# Fitting a Nanobody to a SnoaL-like Domain

The site on this SnoaL-like domain-containing protein from Bacteroidota posed a problem of mixed chemistry. Methionines and aromatic rings lay among charged side chains and a glycine-containing loop, so a binder had to cover greasy surface without stranding polar groups away from water.

Target sequence: MDHQKFAQTWVNVWNSHHLEDILSHYADDIEIITPMIAMATGGRESSLKGKEAVREYWRKALDKFPDLHFDLIHSTAGVDSIALFYKSIMDKHAVEVMFFNEDGKISRMYAHYD

Starting nanobody sequence: EVQLVESGGGLVQPGGSLRLSCAASGFAFSVPGQSWVRQAPGKGLEWIGVISIFGDAYYNPSLKSLVTISRDNSKNTLYLQMNSLRAEDTATYYCARLQLGRGLRGPEAFDIWGQGTTVTVSS

Here is the predicted structure of the unmutated complex.
């Protein structure tokens, strides 16, 4: 996998704000683990499982942040995984580690923020 | 740096209403995870509620009927509306920010605190 090409594709699709195009990169059994979910749920949850739960979370995020724009800074490859470093919302930098399944879809993601 | 400053406290009669404000300043955009916490004299901290990055408010179930939390993003200000105030609502009210990635597990969950504003409910 060309991790730099994937990273740019991922950032571009998020910047399009087209939710179903974003979701097309993710597995049906996706699990995302991110401090932003804690912020979105008042500290009650820090992860979501399943494409439907993630769809609703990201629909809210795109509605709340209509000017959302990510700037890719760097990416690195791992074992069946990629780490992306990018400028995110709320003037934060993010590192996301994404793991791919056999179909090349993201099946698990950990996000980190400064 | 981000600072949180509470205002609107004071003396109010039982049954009255009061709206507290928490202004965020210091070149921050919206301060995510803004929360209200209170401390009655001689008592521990009691969490009131939090507003999420999406603007949804979550409340301490024991206080939900008494309070409403809202935020005005254009003023970067969090509000706490309190109604039907009772003597037991006498407390110092703090605005605080939930640390990124922390659950609501006590005062250590918050990394930025305001100075507090005092509400006294007395005839």
């Amino acid at each position: 996998m060309d991790h730099q090409k994937f990273a740019q594709t991922w950032v571009n699709v998020w910047n399009s704000h087209h939710l179903e195009d974003i979701l097309s990169h993710y597995a049906d059994d996706i699990e995302i683990i991110t401090p932003m979910i804690a912020m979105a749920t008042g500290g009650r949850e820090s992860s979501l499982k399943g494409k439907e739960a993630v769809r609703e979370y990201w629909r809210k995020a795109l509605d709340k942040f209509p000017d959302l724009h990510f700037d890719l800074i760097h990416s690195t490859a791992g074992v069946d995984s990629i780490a992306l470093f990018y400028k995110s919302i709320m003037d934060k930098h993010a590192v996301e580690v994404m793991f791919f399944n056999e179909d090349g879809k993201i099946s698990r993601m950990y996000a980190h923020y400064d | 740096e981000v600072q949180l400053v509470e205002s609107g406290g004071g003396l109010v009669q039982p049954g009255g209403s009061l709206r507290l404000s928490c202004a965020a300043s210091g070149f921050a955009f919206s301060v995510p995870g803004q929360s209200w916490v209170r401390q009655a004299p001689g008592k521990g901290l009691e969490w009131i509620g939090v507003i999420s990055i999406f603007g949804d408010a979550y409340y301490n179930p024991s206080l939900k009927s008494l309070v409403t939390i809202s935020r005005d993003n254009s003023k970067n200000t969090l509000y706490l509306q309190m109604n039907s105030l009772r003597a037991e609502d006498t407390a110092t009210y703090y605005c605080a920010r939930l640390q990124l990635g922390r659950g609501l597990r006590g005062p250590e969950a918050f990394d930025i605190w305001g100075q507090g504003t005092t509400v006294t409910v007395s005839s």

All structures and binding effects described here came from computation rather than measurement. Each trial made substitutions in the binder's recognition loops (CDR1, CDR2 and CDR3) and was compared with the reference, the best design up to that point. Residues are numbered sequentially along each chain.

## Trial 1: Position 31

Next to the reference, the variant with phenylalanine in place of Val31 was predicted to bind about equally well. This CDR1 valine had no steady partner, whereas the ring rested against target Met39, and binder Ile53 gained contact with target Phe65. The added packing brought no clear benefit, so the starting design remained the reference.

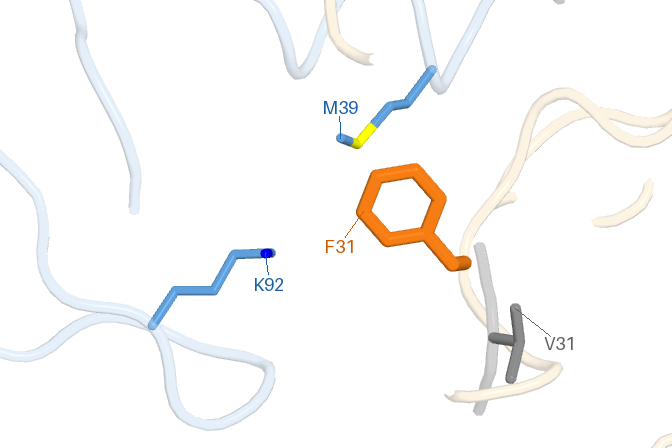
Phenylalanine (orange) in place of Val31 (gray), with target Met39 and Lys92 in blue. Dashes in these pictures mark polar contacts in a single prediction; the text goes by what most predictions agree on, which may be fewer bonds.

## Trial 2: Position 33

With alanine in place of Gly33, the modelled grip tightened. Glycine in CDR1 had only grazed target Met39, but alanine packed against it. Binder Ser52 gained a hydrogen bond to the backbone of target Ala40, and binder Leu98 and Leu104 reached target Gly42 and Gly43, respectively, although binder Pro32 lost its packing on Met39. The added methyl group may have seated the loops better. This variant became the reference.

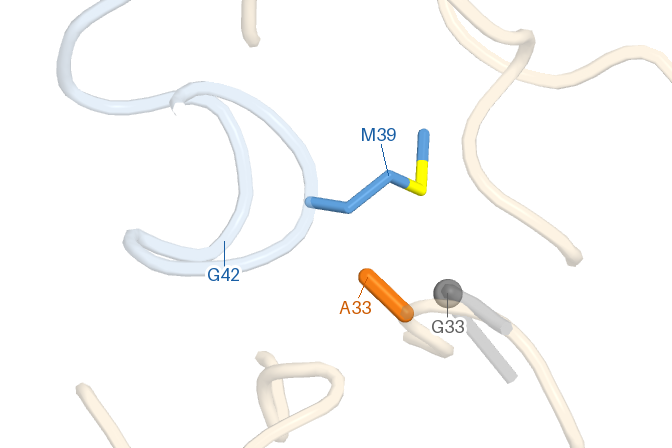
Alanine in place of Gly33, beside target Met39 and Gly42.

## Trial 3: Positions 54 and 100

Carrying proline in place of Phe54 and tyrosine in place of Leu100, the binder was expected to bind far worse. Phe54 in CDR2 had nestled among target Ala40, Tyr57, Lys60, Ala61 and Lys64, while Leu100 in CDR3 had covered target Pro35 and Met39. The variant could not be placed reliably and was dropped. Losing the Phe54 ring was a plausible cause, though the substitutions were not separated.

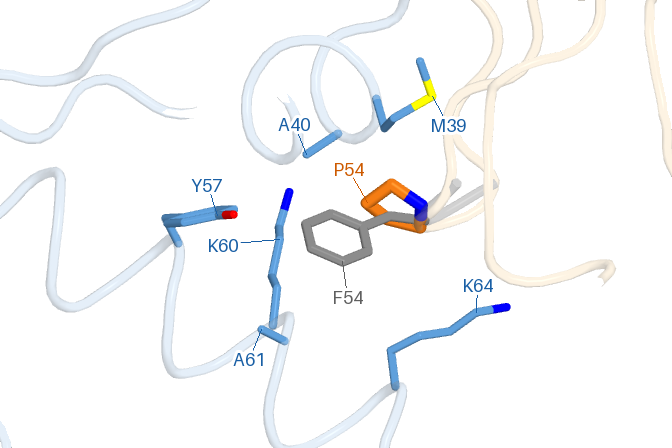
Proline in place of Phe54, overlaid on the earlier pose near target Tyr57, Lys60 and Lys64.

## Trial 4: Position 98

Compared with the reference, the variant with arginine in place of Leu98 had far worse predicted binding. This CDR3 leucine had lain against target Met39 and Gly42, and arginine yielded no dependable arrangement. A charged group probably suited that nonpolar contact poorly. Leucine stayed.

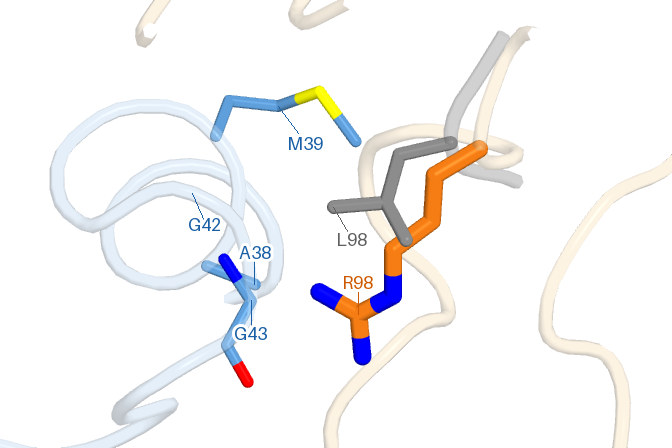
Arginine in place of Leu98, overlaid on the earlier pose near target Met39 and Gly42.

## Trial 5: Position 100

The computed grip loosened with glycine in place of Leu100. Leucine's packing on target Pro35 and Met39 disappeared, and binder Ala33 and Leu98 also lost hold of that methionine. The leucine, which seemed to support its neighbours' contacts as well as its own, was retained.

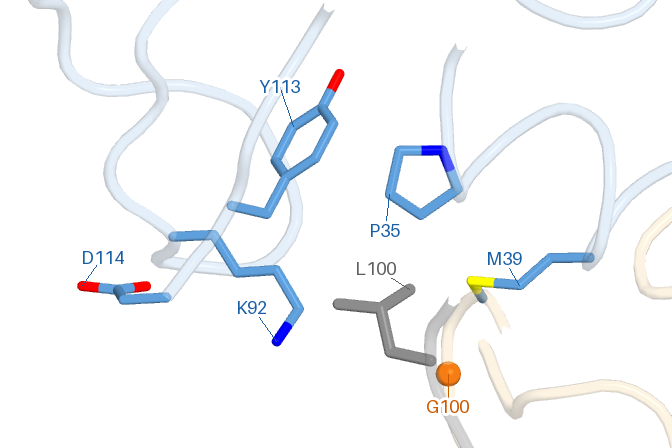
Glycine in place of Leu100, with target Pro35, Met39 and Tyr113.

## Trial 6: Position 54

Bearing tyrosine in place of Phe54, the binder was predicted to bind far worse than the reference. Phenylalanine had fitted between target Ala40 and the helix bearing Tyr57 and Ala61, but the variant had no trustworthy placement. The extra hydroxyl may have lacked room or a hydrogen-bonding partner. Phenylalanine was kept.

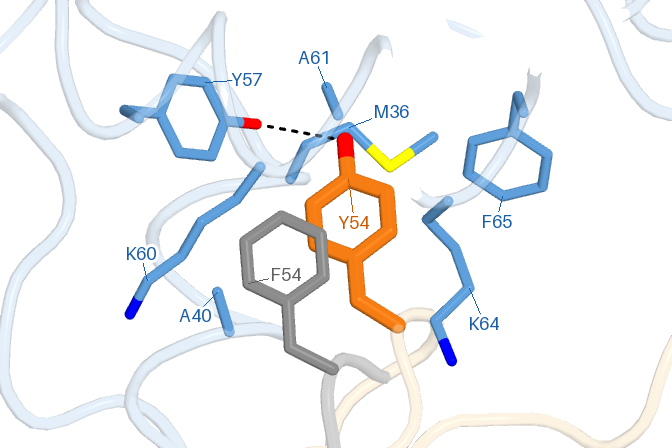
Tyrosine in place of Phe54, among target Ala40, Tyr57, Ala61 and Phe65.

## Trial 7: Positions 100 and 101

Against the reference, the variant with isoleucine in place of both Leu100 and Gly101 was computed to bind worse. Leucine had packed on target Pro35 and Met39, which glycine merely brushed, and the new geometry was uncertain. Branching close to the backbone may have strained CDR3, but neither substitution could be blamed alone. Both were discarded.

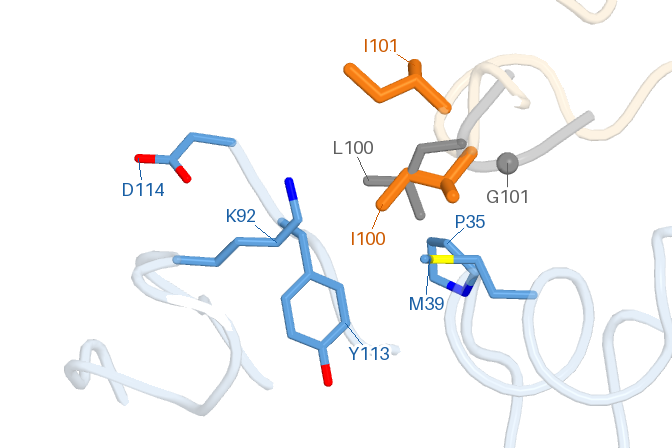
Isoleucines in place of Leu100 and Gly101, near target Pro35 and Met39.

## Trial 8: Positions 52 and 100

With threonine in place of Ser52 and tyrosine in place of Leu100, the predicted grip neither tightened nor loosened appreciably. Threonine in CDR2 still touched target Ala40 and added Thr41, but lacked serine's hydrogen bond. Tyrosine kept leucine's partners and added target Met36 and Lys92. Gains and losses may have cancelled, and the reference stood.

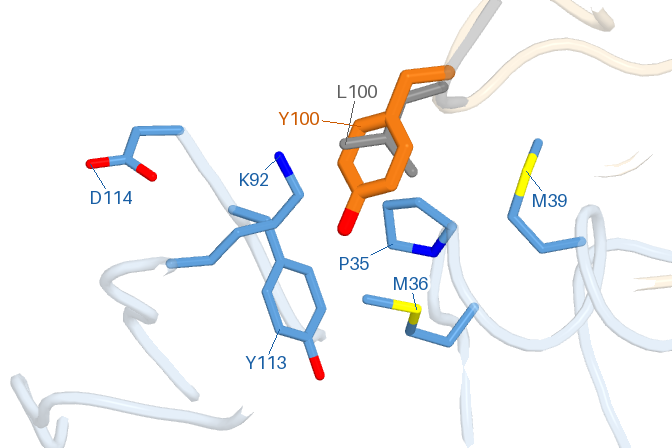
Tyrosine in place of Leu100, with target Pro35, Met36, Met39 and Lys92.

## Trial 9: Position 33

Carrying valine in place of Ala33, the binder was expected to bind much like the reference. Valine kept the contact with target Met39 and reached Gly42, while binder Leu98 lost both. The larger side chain apparently just took over leucine's share of the surface, and alanine stayed.

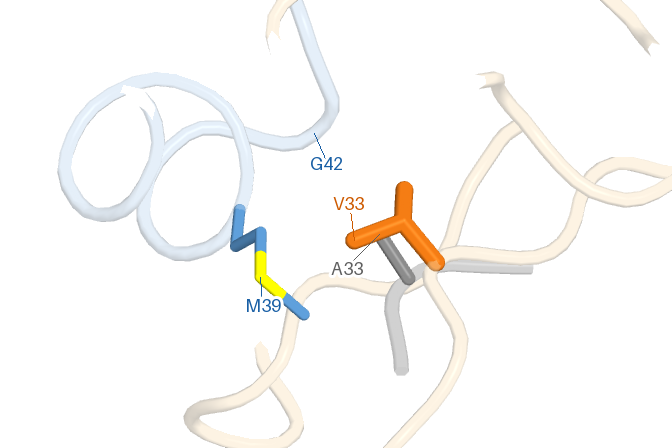
Valine in place of Ala33, beside target Met39 and Gly42.

## Trial 10: Position 52

Next to the reference, the variant with glutamine in place of Ser52 was modelled as binding far worse. Serine had sat against target Ala40 and hydrogen-bonded to its backbone, whereas glutamine gave no credible bound structure. The longer side chain was probably too large for so close an approach. Serine remained.

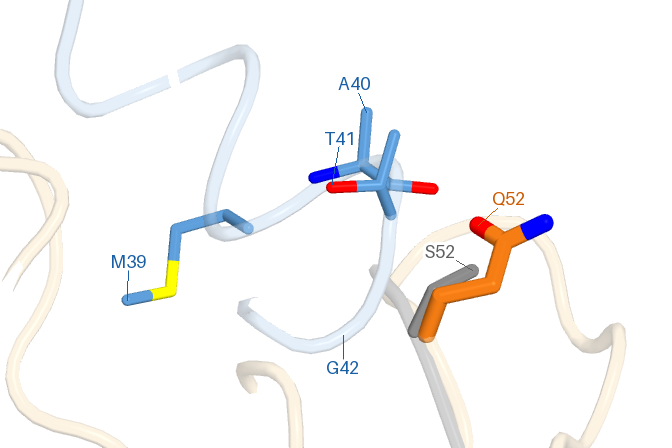
Glutamine in place of Ser52, overlaid on the earlier pose near target Ala40 and Thr41.

## Trial 11: Position 103

The predicted grip tightened with leucine in place of Gly103. This CDR3 glycine had scarcely met target Gly43, but leucine lay against Glu45 and Ser46 farther along the same target loop. Even polar residues offer carbon atoms for packing, which may explain the gain. The variant became the reference.

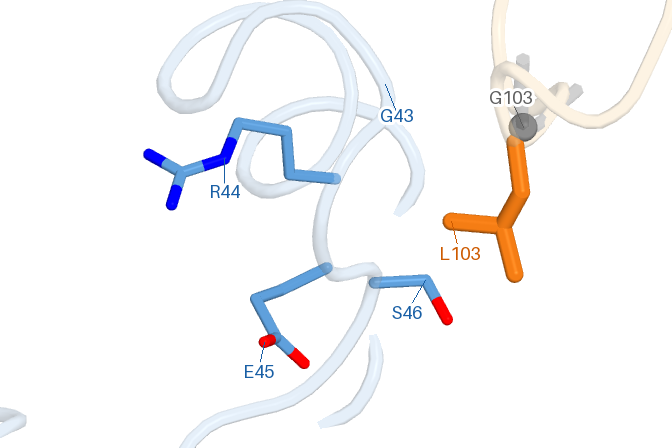
Leucine in place of Gly103, with target Gly43, Arg44, Glu45 and Ser46.

## Trial 12: Positions 31 and 32

Carrying phenylalanine in place of Val31 and tyrosine in place of Pro32, the binder was computed to bind far better, and it became the reference. Valine had made no lasting contact, and proline had only skimmed target Met39. Now Phe31 packed against target Phe65, Ile89 and Met90, and Tyr32 against target Met39 and Met90. Binder Ala28, Ile53 and Leu100 gained target Met90, Phe65 and Lys92, respectively, while binder Tyr58 left target Thr41.

Phe31 alone had made little difference in trial 1, so its surroundings probably mattered. Replacing proline may have let CDR1 spread both rings over the hydrophobic patch, although Tyr32 was never tested alone.

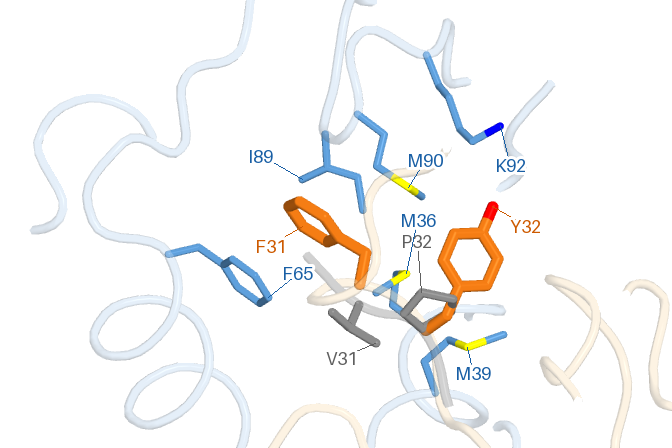
Phenylalanine and tyrosine in place of Val31 and Pro32, with the old binder overlaid on the new pose near target Met39, Phe65, Ile89 and Met90.

## Trial 13: Positions 54 and 98

Beside the reference, the variant with valine in place of Phe54 and tyrosine in place of Leu98 had far worse predicted binding. Of phenylalanine's partners, valine kept only target Lys60. Tyr98 retained target Met39 and added Gly43. CDR1 contacts also shifted, with Phe31 losing target Phe65 and Tyr32 losing target Met90. The vacated Phe54 site was a likely but unproven cause, and neither substitution was kept.

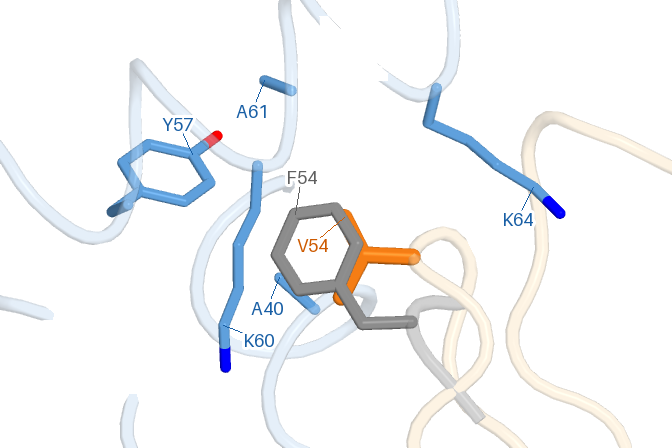
Valine in place of Phe54, among target Ala40, Tyr57, Lys60, Ala61 and Lys64.

## Trial 14: Positions 32 and 52

With leucine in place of both Tyr32 and Ser52, the modelled grip loosened greatly. Leu32 kept tyrosine's methionine partners. Leu52 spread from target Ala40 to Thr41 and Gly42 but lost the hydrogen bond, and binder Val50, Ile53 and Tyr58 parted from target Gly42, Phe65 and Arg44, respectively. Bulk at position 52 may have displaced CDR2, though Leu32 could have contributed. The reference was unchanged.

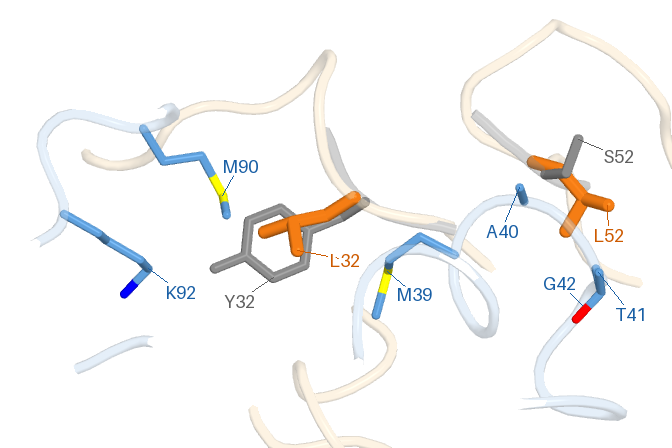
Leucines in place of Tyr32 and Ser52, with target Met39, Ala40, Thr41 and Met90.

## Trial 15: Position 98

Bearing lysine in place of Leu98, the binder was expected to bind far worse. Both side chains touched target Met39, so the contacts did not explain the result. As with arginine, the cost of partly burying a charge was a reasonable inference. Leucine was retained.

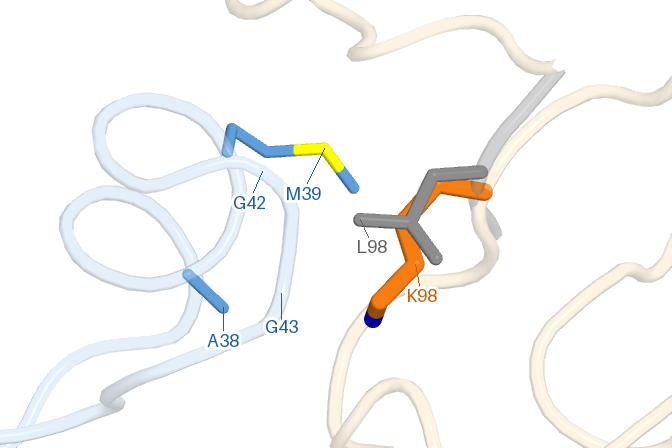
Lysine in place of Leu98, near target Ala38, Met39 and Gly42.

## Trial 16: Positions 31 and 53

Next to the reference, the variant with serine in place of Phe31 and glutamate in place of Ile53 was predicted to bind far worse. Phe31 had covered target Phe65, Ile89 and Met90. Ile53 in CDR2 had packed on target Met39, Ala40 and Phe65, with a backbone hydrogen bond to Met39. No reliable complex emerged, perhaps because polar side chains now faced greasy surface, and the pair was rejected.

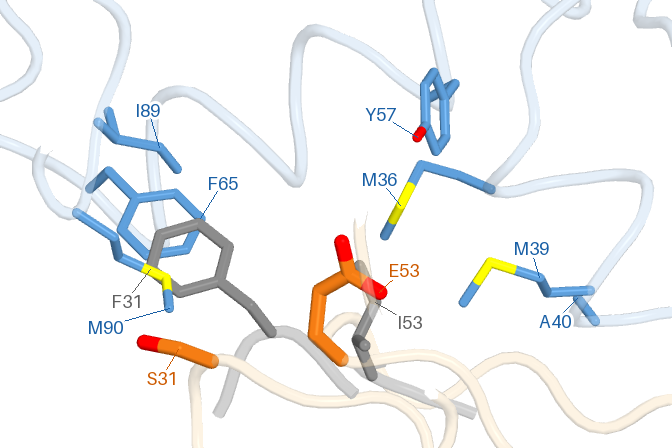
Serine and glutamate in place of Phe31 and Ile53, with target Met39, Phe65 and Met90.

## What the target asked of a binder

The best design came from trial 12 and was predicted to bind far better than the start, with a confidently modelled interface. It carried the substituted residues Phe31, Tyr32, Ala33 and Leu103.

Final sequence: EVQLVESGGGLVQPGGSLRLSCAASGFAFSFYAQSWVRQAPGKGLEWIGVISIFGDAYYNPSLKSLVTISRDNSKNTLYLQMNSLRAEDTATYYCARLQLGRLLRGPEAFDIWGQGTTVTVSS

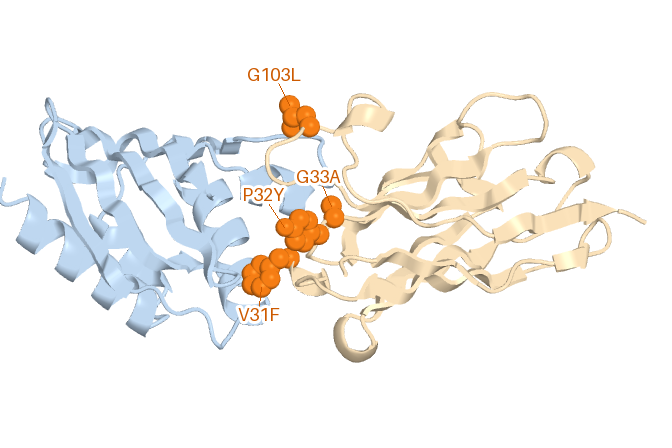
The final complex, with the target pale blue, the binder pale orange and side chains differing from the start as orange spheres.

The predictions favored surrounding target Met39 with largely nonpolar side chains, supplied by binder Tyr32, Ala33, Ile53, Leu98 and Leu100. In CDR1 they preferred paired aromatic rings at positions 31 and 32, over target Met90, and alanine or valine at 33. In CDR2 they preferred phenylalanine at 54 and a small residue at 52, with Ser52 and Ile53 hydrogen-bonding to the target backbone. In CDR3, Leu103 extended the packing along the target loop, where binder Leu104 shared a backbone hydrogen bond with target Gly43.

The same predictions argued against positive charge at binder position 98, long side chains at 52, glycine at 100, polar replacements at 31 and 53 together, and even an added hydroxyl on Phe54.